Nanobody edits against dynein light chain roadblock

The starting design was a 118-residue nanobody, modelled with all three of its binding loops (CDRs) against dynein light chain roadblock from Dictyostelia. All structures and binding effects here came from computation, and none was measured.

Target sequence: MNVELEESFKKIQSHKGVVGVLIINKQGSVIKSTFDQEVSLSYSKVILDMFPKAHDLLKVNDNNDELSFFRVRSKDNDIMVTPDKDFFLMVVNKINK

Starting nanobody: EVQLVESGGGLVQPGGSLRLSCTASGMSFDVYFIGWYRQAPGNQRELAATIFGGGIAEYADSVKGRFTISRDKNTVYLQMNSLKPEDTAVYYCHLLDISKILNATDYWGQGTQVTVSS

Predicted structure:
């Protein structure tokens, strides 16, 4: 068990405004999640599909650039996805004010 | 290492206003929560306001409608209006850096005193 990953997950999950957290590996396996299994797998598939496309978009502007993260914002939600080493972190934040 | 520099505290009369600022440095990316906690004497430190990424703000119920958090680049501001004696506290800038998935890390400023008294 990776103690650092567990501690990071708990910190992020408990932050005010966070309504969901998902950590997957680069192969799409769910490592930690606040969602049920089916929702987690659905997010994983979409993340793996979207990340290369977001990276390609950036590369059109500057072929040597590297993607730091991408964010999708709707009226009610902000979904941020960031890579770090062998993982993706997804954080869902509620916008409702 | 992330460093947080706070300013803007002081003494103000009830009904008055103050604006706190916190400048953050040392972050790698725009992947963090930043905001303000406060601690009154004899109480636990509590969230006042926080902002994530592109401007998603959250507030404690006790300050909604009176406080406004905003961000300009690496500086976060807390506009505090209609101040009450109950708002008297040390206000701490807080940053949670989540760019390192295996090591999400909290950072705290030194605190700035806000005193609301007639």
């Amino acid at each position: 068990m990776n103690v650092e990953l567990e501690e990071s997950f708990k910190k992020i999950q408990s932050h005010k405004g966070v309504v969901g957290v998902l950590i997957i590996n680069k192969q799409g396996s769910v490592i930690k999640s606040t969602f049920d299994q089916e929702v987690s797998l659905s997010y994983s598939k979409v993340i793996l599909d979207m990340f290369p496309k977001a990276h390609d978009l950036l590369k059109v502007n500057d072929n040597n650039d590297e993607l730091s993260f991408f964010r999708v914002r709707s009226k009610d939600n902000d979904i941020m996805v960031t890579p770090d080493k062998d993982f993706f972190l997804m954080v869902v934040n509620k916008i409702n004010k | 290492e992330v460093q947080l520099v706070e300013s803007g505290g002081g003494l103000v009369q009830p009904g008055g206003s103050l604006r706190l600022s916190c400048t953050a440095s040392g972050m790698s990316f725009d992947v963090y929560f930043i905001g303000w906690y406060r601690q009154a004497p004899g109480n636990q430190r509590e969230l006042a306001a926080t902002i994530f990424g592109g401007g998603i703000a959250e507030y404690a119920d006790s300050v909604k409608g009176r406080f406004t958090i905003s961000r300009d680049k690496n500086t976060v501001y807390l506009q505090m209006n209609s101040l009450k004696p109950e708002d008297t506290a040390v206000y701490y800038c807080h940053l949670l850096d989540i760019s390192k998935i295996l090591n999400a890390t909290d950072y705290w400023g030194q605190g700035t005193q806000v005193t609301v008294s007639s």

Numbering runs sequentially along each chain, with no antibody scheme. CDR1 lay against the target's Ser68, Phe69, Met80 and Thr82 and reached His15. CDR2 spanned the target's His15 loop and the region around Arg73 and Asn93. CDR3 followed the target's helix from Leu5 to Ile12 and met a hydrophobic patch formed by Ile23, Phe87 and Leu89.

The first mutant combined Asp30Arg in CDR1 with Ile101Leu in CDR3. Asp30 had rested on the target's Phe69, while Ile101 had covered the hydrophobic patch and made backbone hydrogen bonds to the target's Ser8 and Asp84. The pair was expected to hurt badly, and no reliable pose emerged. Either the charge reversal or leucine's different branching could have been responsible.

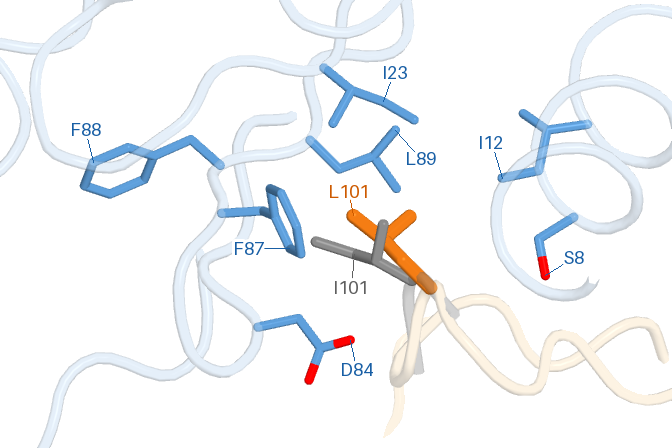
Ile101Leu among the target's Ile23, Phe87 and Leu89, with the old side chain gray, the new one orange and target residues blue. Dashes in these pictures mark polar contacts in a single prediction; the description keeps to bonds found in a majority of the models.

Ile56Ser in CDR2 came with Ala104Leu in CDR3. Ile56 had touched the target's Asp78, Asn93 and Ile95; Ala104 had touched its Ser8 and Ile12, with backbone hydrogen bonds to Ser8 and Lys11. By the model, this mutant was more likely to bind, and both edits were kept. Ser56 hydrogen-bonded to the target's Lys94 backbone, and Leu104 packed against Ser8, Lys11 and Ile12, though without alanine's hydrogen bonds. A small polar group beside exposed backbone and a larger greasy one along the helix were both plausible gains.

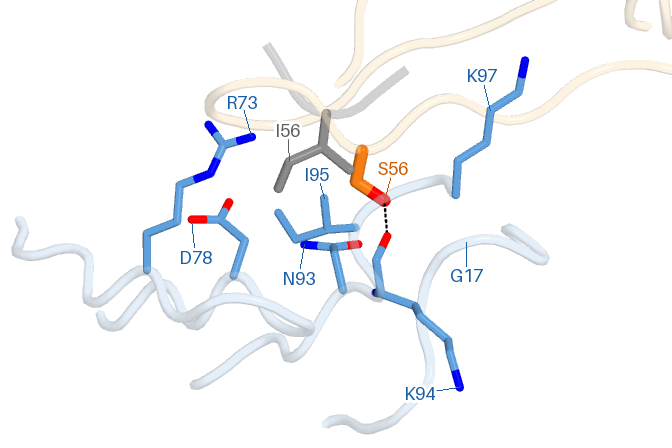
Ile56Ser beside the target's Asn93, Lys94 and Ile95.

Phe52Ile and Gly55Arg both changed CDR2. Phe52 had lain on the target's Met80, Val91 and Asn93, and Gly55 had only grazed its Arg73. Together they were expected to help, and they joined the best design so far. Ile52 met the target's Gly17 and Asn93, Arg55 lay against Arg73, and the binder's Phe33 gained contact with the target's Ile12. Better packing may have outweighed the repulsion between the arginines, although neither edit was isolated.

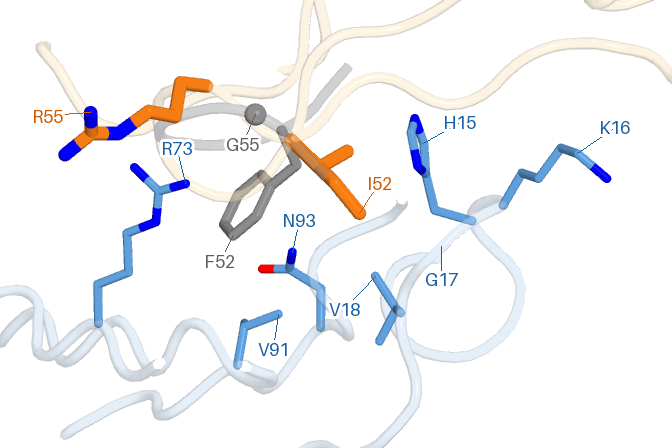
Phe52Ile and Gly55Arg near the target's Gly17, Arg73 and Asn93.

Glu58Asn replaced a CDR2 residue that had touched the target's Lys16 and Gly17. The model rated this mutant more likely to bind, so the edit was carried forward. Asn58 kept only the Lys16 contact, but the binder's Thr50 gained a hydrogen bond to the target's His15, Ile52 reached that histidine too, and Arg55 met the target's Ile95. A shorter, neutral side chain seemed to let the whole loop settle.

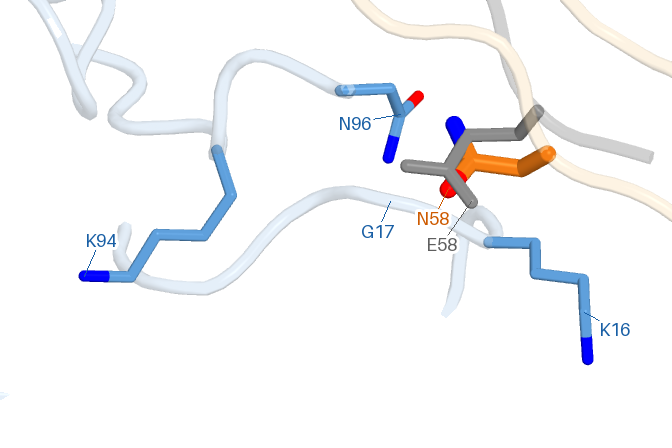
Glu58Asn beside the target's Lys16 and Gly17.

Ser56Gln lengthened the residue that had touched the target's Asn93 and bonded to its Lys94 backbone. It was expected to hurt considerably. Gln56 reached along the target's Lys94 and Ile95 and hydrogen-bonded to Asn96, but the binder's Thr50 lost hold of the target's His15. The extra length probably gained local contacts at the cost of displacing CDR2.

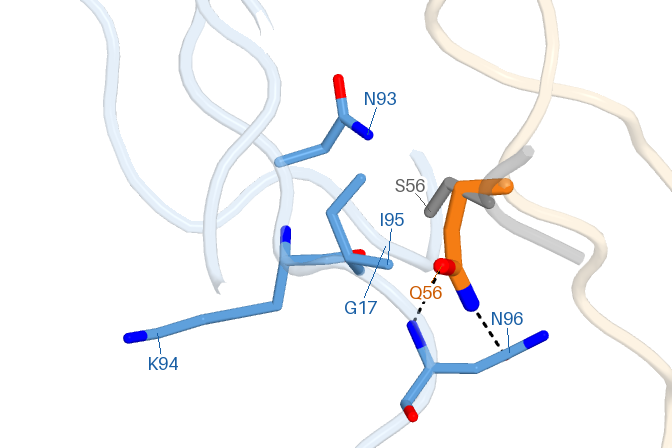
Ser56Gln near the target's Asn93, Lys94 and Asn96.

In CDR3, Asp106Tyr replaced the salt-bridge partner of the target's Lys11. Binding became much less likely in the model. Tyr106 still lay against the lysine but could not pair with its charge, and the binder's Asp30 and Thr50 lost hydrogen bonds farther away. The salt bridge appeared to help hold the whole pose.

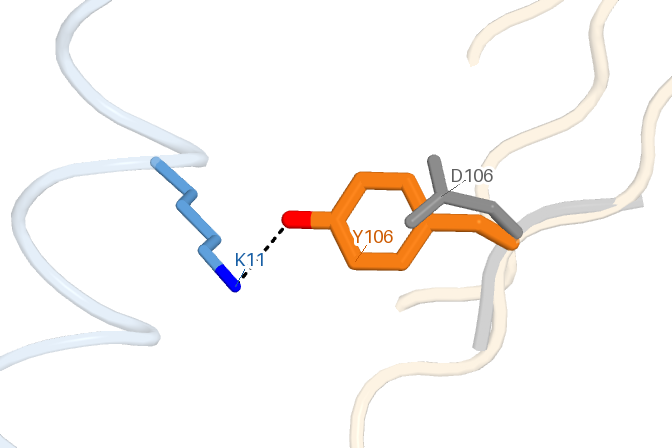
Asp106Tyr facing the target's Lys11.

Ser56Asn was paired with Leu104Ala. Ser56 had bonded to the target's Lys94 backbone, and Leu104 had covered its Ser8, Lys11 and Ile12. The mutant was far less likely to bind, by the model. Asn56 touched only the target's Ile95, while Ala104 recovered its original backbone hydrogen bonds. Those evidently did not make up for losing the serine's bond, the leucine's bulk, or both.

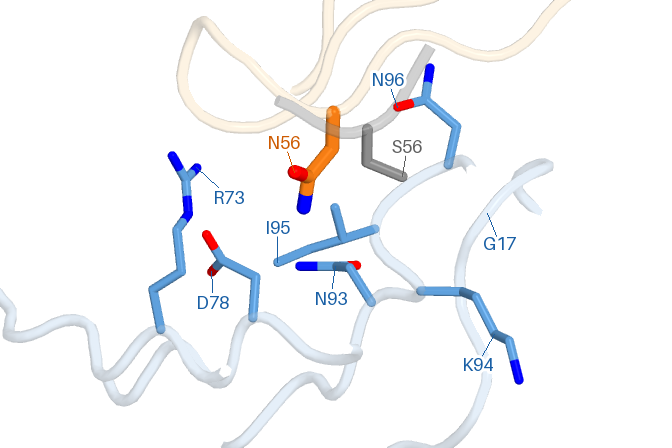
Ser56Asn near the target's Asn93, Lys94 and Ile95.

Asn58Asp put a negative charge on the CDR2 residue resting against the target's Lys16. This was expected to hurt a great deal. Asp58 touched the lysine without forming a salt bridge, and the binder lost Thr50's hydrogen bond and Ile52's packing at the target's His15. Since asparagine had outdone both glutamate and the similarly sized aspartate, neutrality probably mattered more than length.

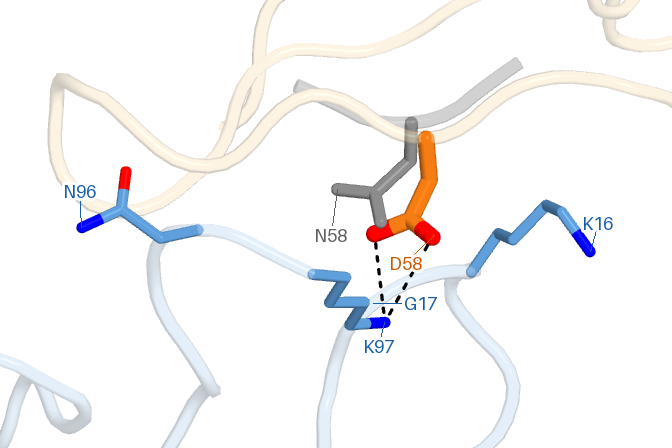
Asn58Asp beside the target's Lys16 and Gly17.

Arg55Tyr and Leu104Tyr introduced rings in CDR2 and CDR3. Arg55 had lain on the target's Arg73 and Ile95, its backbone bonded to that of Asn96, and Leu104 had lined the target's helix. The model made binding far less likely and could not place the nanobody with confidence. A rigid ring may have been too bulky at either site.

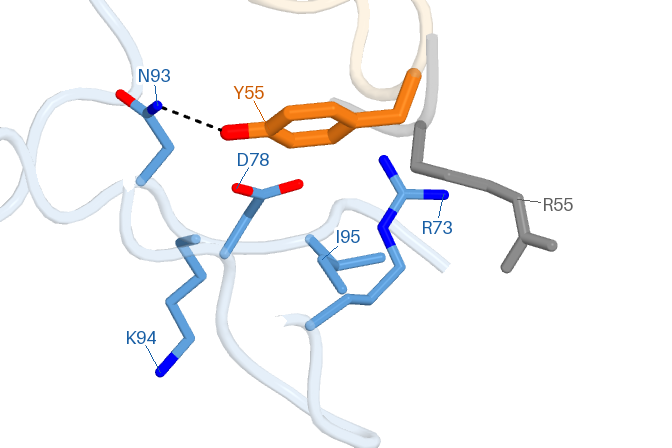
Arg55Tyr near the target's Arg73 and Ile95.

Leu104Tyr was also tried with Ile52Leu, changing the residue on the target's helix and the one touching its His15, Gly17 and Asn93. The combination was expected to do serious harm, and again no dependable pose resulted. The shared Tyr104 was a natural suspect, but it was never tested alone.

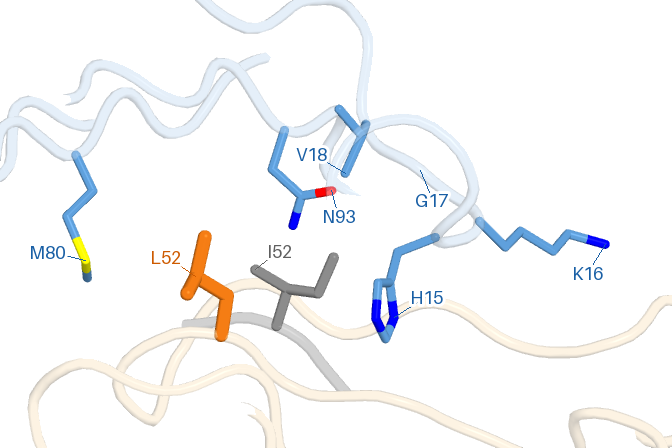
Ile52Leu near the target's His15, Gly17 and Asn93.

Asn58Glu in CDR2 accompanied Lys100Ser in CDR3. Asn58 had touched the target's Lys16, and Lys100 had just brushed its Asp84. The modelled chance of binding fell sharply. Glu58 regained the target's Gly17, Ser100 remained marginal, and the binder's Arg55 lost the target's Ile95. This fitted the preference for a neutral residue at 58, though removing a positive charge near Asp84 may also have counted.

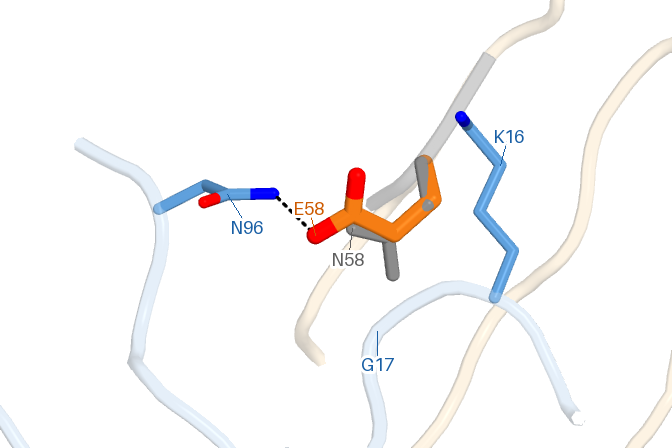
Asn58Glu beside the target's Lys16, Gly17 and Asn96.

The next mutant carried Arg55Lys and, in CDR3, Ile98Glu. Arg55 had contacted the target's Arg73, Ile95 and Asn96, and Ile98 its Ile12. These edits were expected to hurt heavily. Lys55 kept only Arg73, Glu98 lay against the target's Met80 and Leu89, and CDR1 rearranged, with Val31 leaving the target's Phe69 and Met80. Placing a carboxylate against hydrophobic residues was a likely cost, alongside the lost CDR2 contacts.

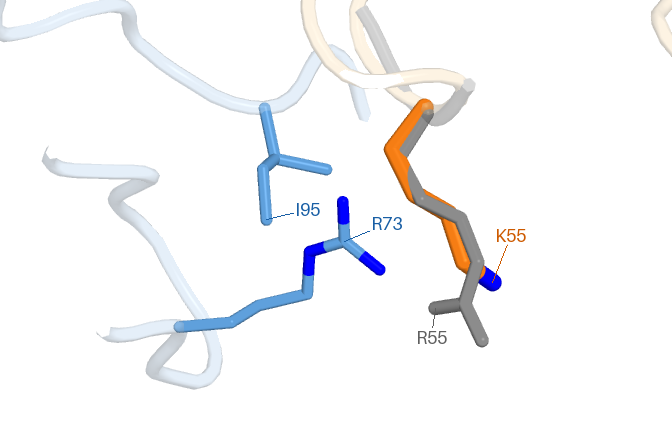
Arg55Lys near the target's Arg73 and Ile95.

Ser99Gly removed a CDR3 side chain that had scarcely reached the target's Pro83 and Asp84. By the model, the mutant was much less likely to bind. Gly99 was equally peripheral, so its own contacts did not explain the result. The binder lost contacts with the target's His15 and Thr82, perhaps because glycine loosened the loop.

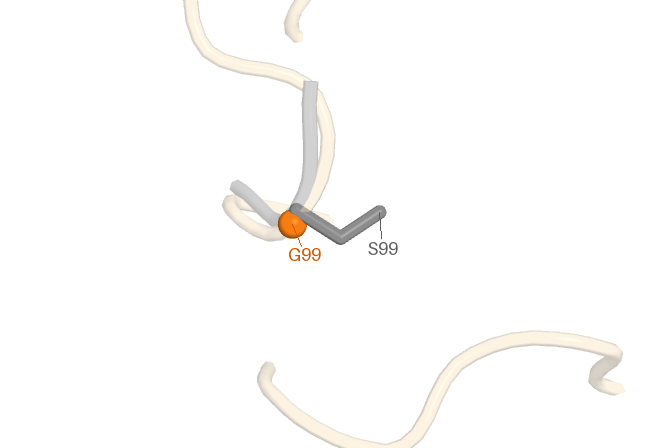
Ser99Gly, with no target residue close enough to be drawn.

Asp30Asn was combined with Ile52Phe. Asp30 had touched the target's Phe69 and hydrogen-bonded to its Ser68, while Ile52 had met its His15, Gly17 and Asn93. The expected effect was strongly harmful. Asn30 kept Phe69 but lost the hydrogen bond, Phe52 returned to the target's Met80, and the binder's Thr50 lost its bond to His15. The ring may have undone CDR2's fit, though the edit at 30 could share the blame.

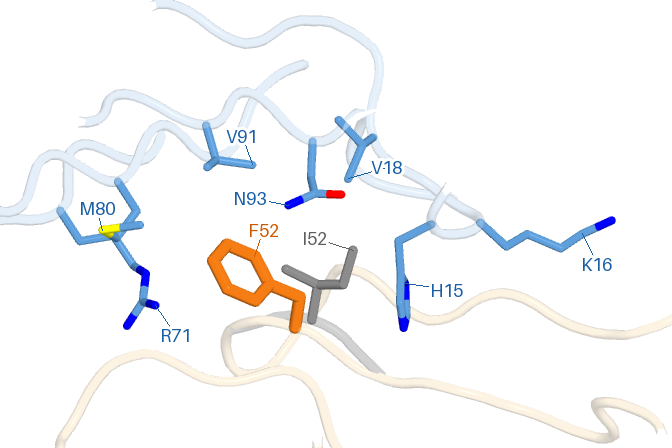
Ile52Phe near the target's His15, Met80 and Asn93.

Phe33His in CDR1 came with Ser56Pro in CDR2. Phe33 had covered the target's Ile12, His15 and Val18, and Ser56 had bonded to its Lys94 backbone. The model judged binding far less likely. His33 exchanged that packing for a hydrogen bond to the target's Asn93, and Pro56 hardly reached its Ile95. Lost hydrophobic cover and proline's inability to donate a hydrogen bond were both credible causes.

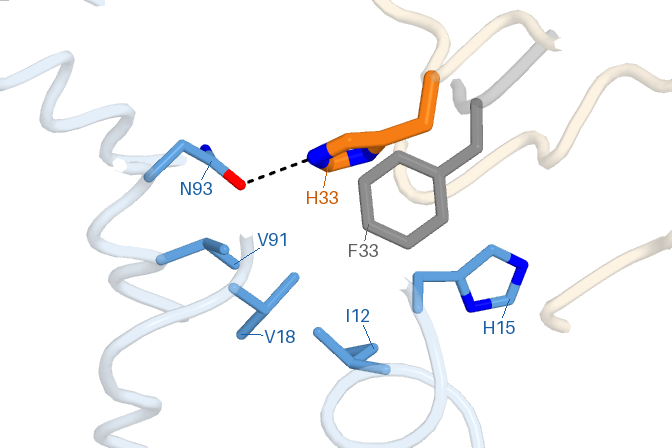
Phe33His near the target's Ile12, His15 and Val18.

Ile101Tyr enlarged the CDR3 residue seated on the target's Ile23, Asp84, Phe87 and Leu89. It was expected to hurt severely, and the pose became too uncertain to read. The site probably needed isoleucine's compact, branched shape, which would also fit the earlier mutant containing leucine there.

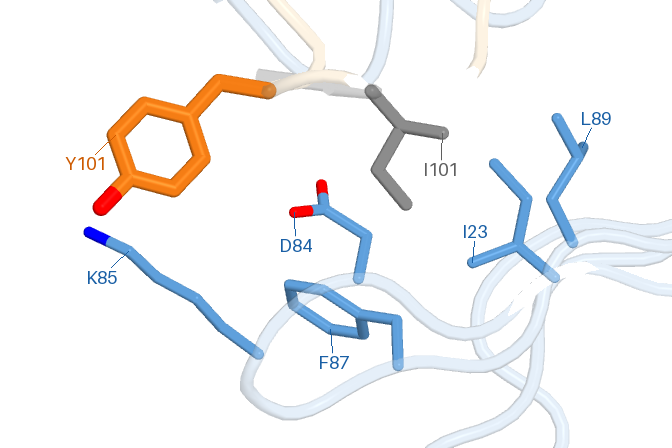
Ile101Tyr, laid onto the earlier design's pose, among the target's Ile23, Phe87 and Leu89.

Arg55Trp and Ile98Arg changed the residue lying on the target's Arg73 and Ile95 and the one touching its Ile12. This mutant was far less likely to bind, by the model, which found no trustworthy pose. Arginine at 98, like glutamate, would have brought charge into hydrophobic surroundings, but the bulky tryptophan could also have been responsible.

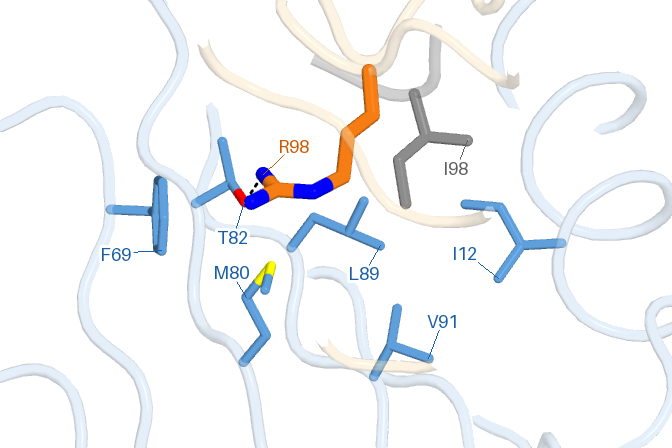
Ile98Arg near the target's Ile12, Met80 and Leu89.

The best design overall was the one completed by Glu58Asn, which also carried Phe52Ile, Gly55Arg, Ile56Ser and Ala104Leu. The model gave it a confident interface and rated it far more likely to bind than the starting nanobody.

Final nanobody: EVQLVESGGGLVQPGGSLRLSCTASGMSFDVYFIGWYRQAPGNQRELAATIIGGRSANYADSVKGRFTISRDKNTVYLQMNSLKPEDTAVYYCHLLDISKILNLTDYWGQGTQVTVSS

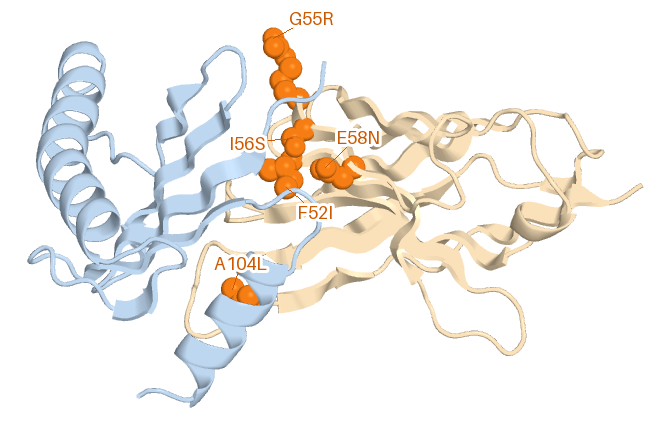
The final complex, with the target pale blue, the binder pale orange and side chains that differ from the start as orange spheres.

On this target, the predictions favored hydrophobic cover of the helix and its neighboring patch. The binder's Ile101 sat on the target's Ile23, Phe87 and Leu89, with Leu102 beside it on Leu5 and Phe87, and Phe33, Ile98 and Leu104 gathered around the target's Ile12. An acidic residue at binder position 106 paired with the target's Lys11, while Asp30 and Val31 held the target's Ser68 and Phe69 region. In CDR2, the favored arrangement had Thr50 and a compact Ile52 at the target's His15, Arg55 along its Arg73 and Ile95, a small hydrogen-bonding Ser56 at its Lys94 backbone, and a neutral Asn58 beside its Lys16.

The single edits argued against an acid at binder position 58, a long side chain at 56, glycine at 99, a large ring at 101 and loss of the charge pair at 106. Paired edits gave weaker warnings against charge at 98, rings at 52, 55 or 104, and a polar residue at 33. The predictions did not favor a new local contact when it came at the expense of the binder's hold on the target's His15.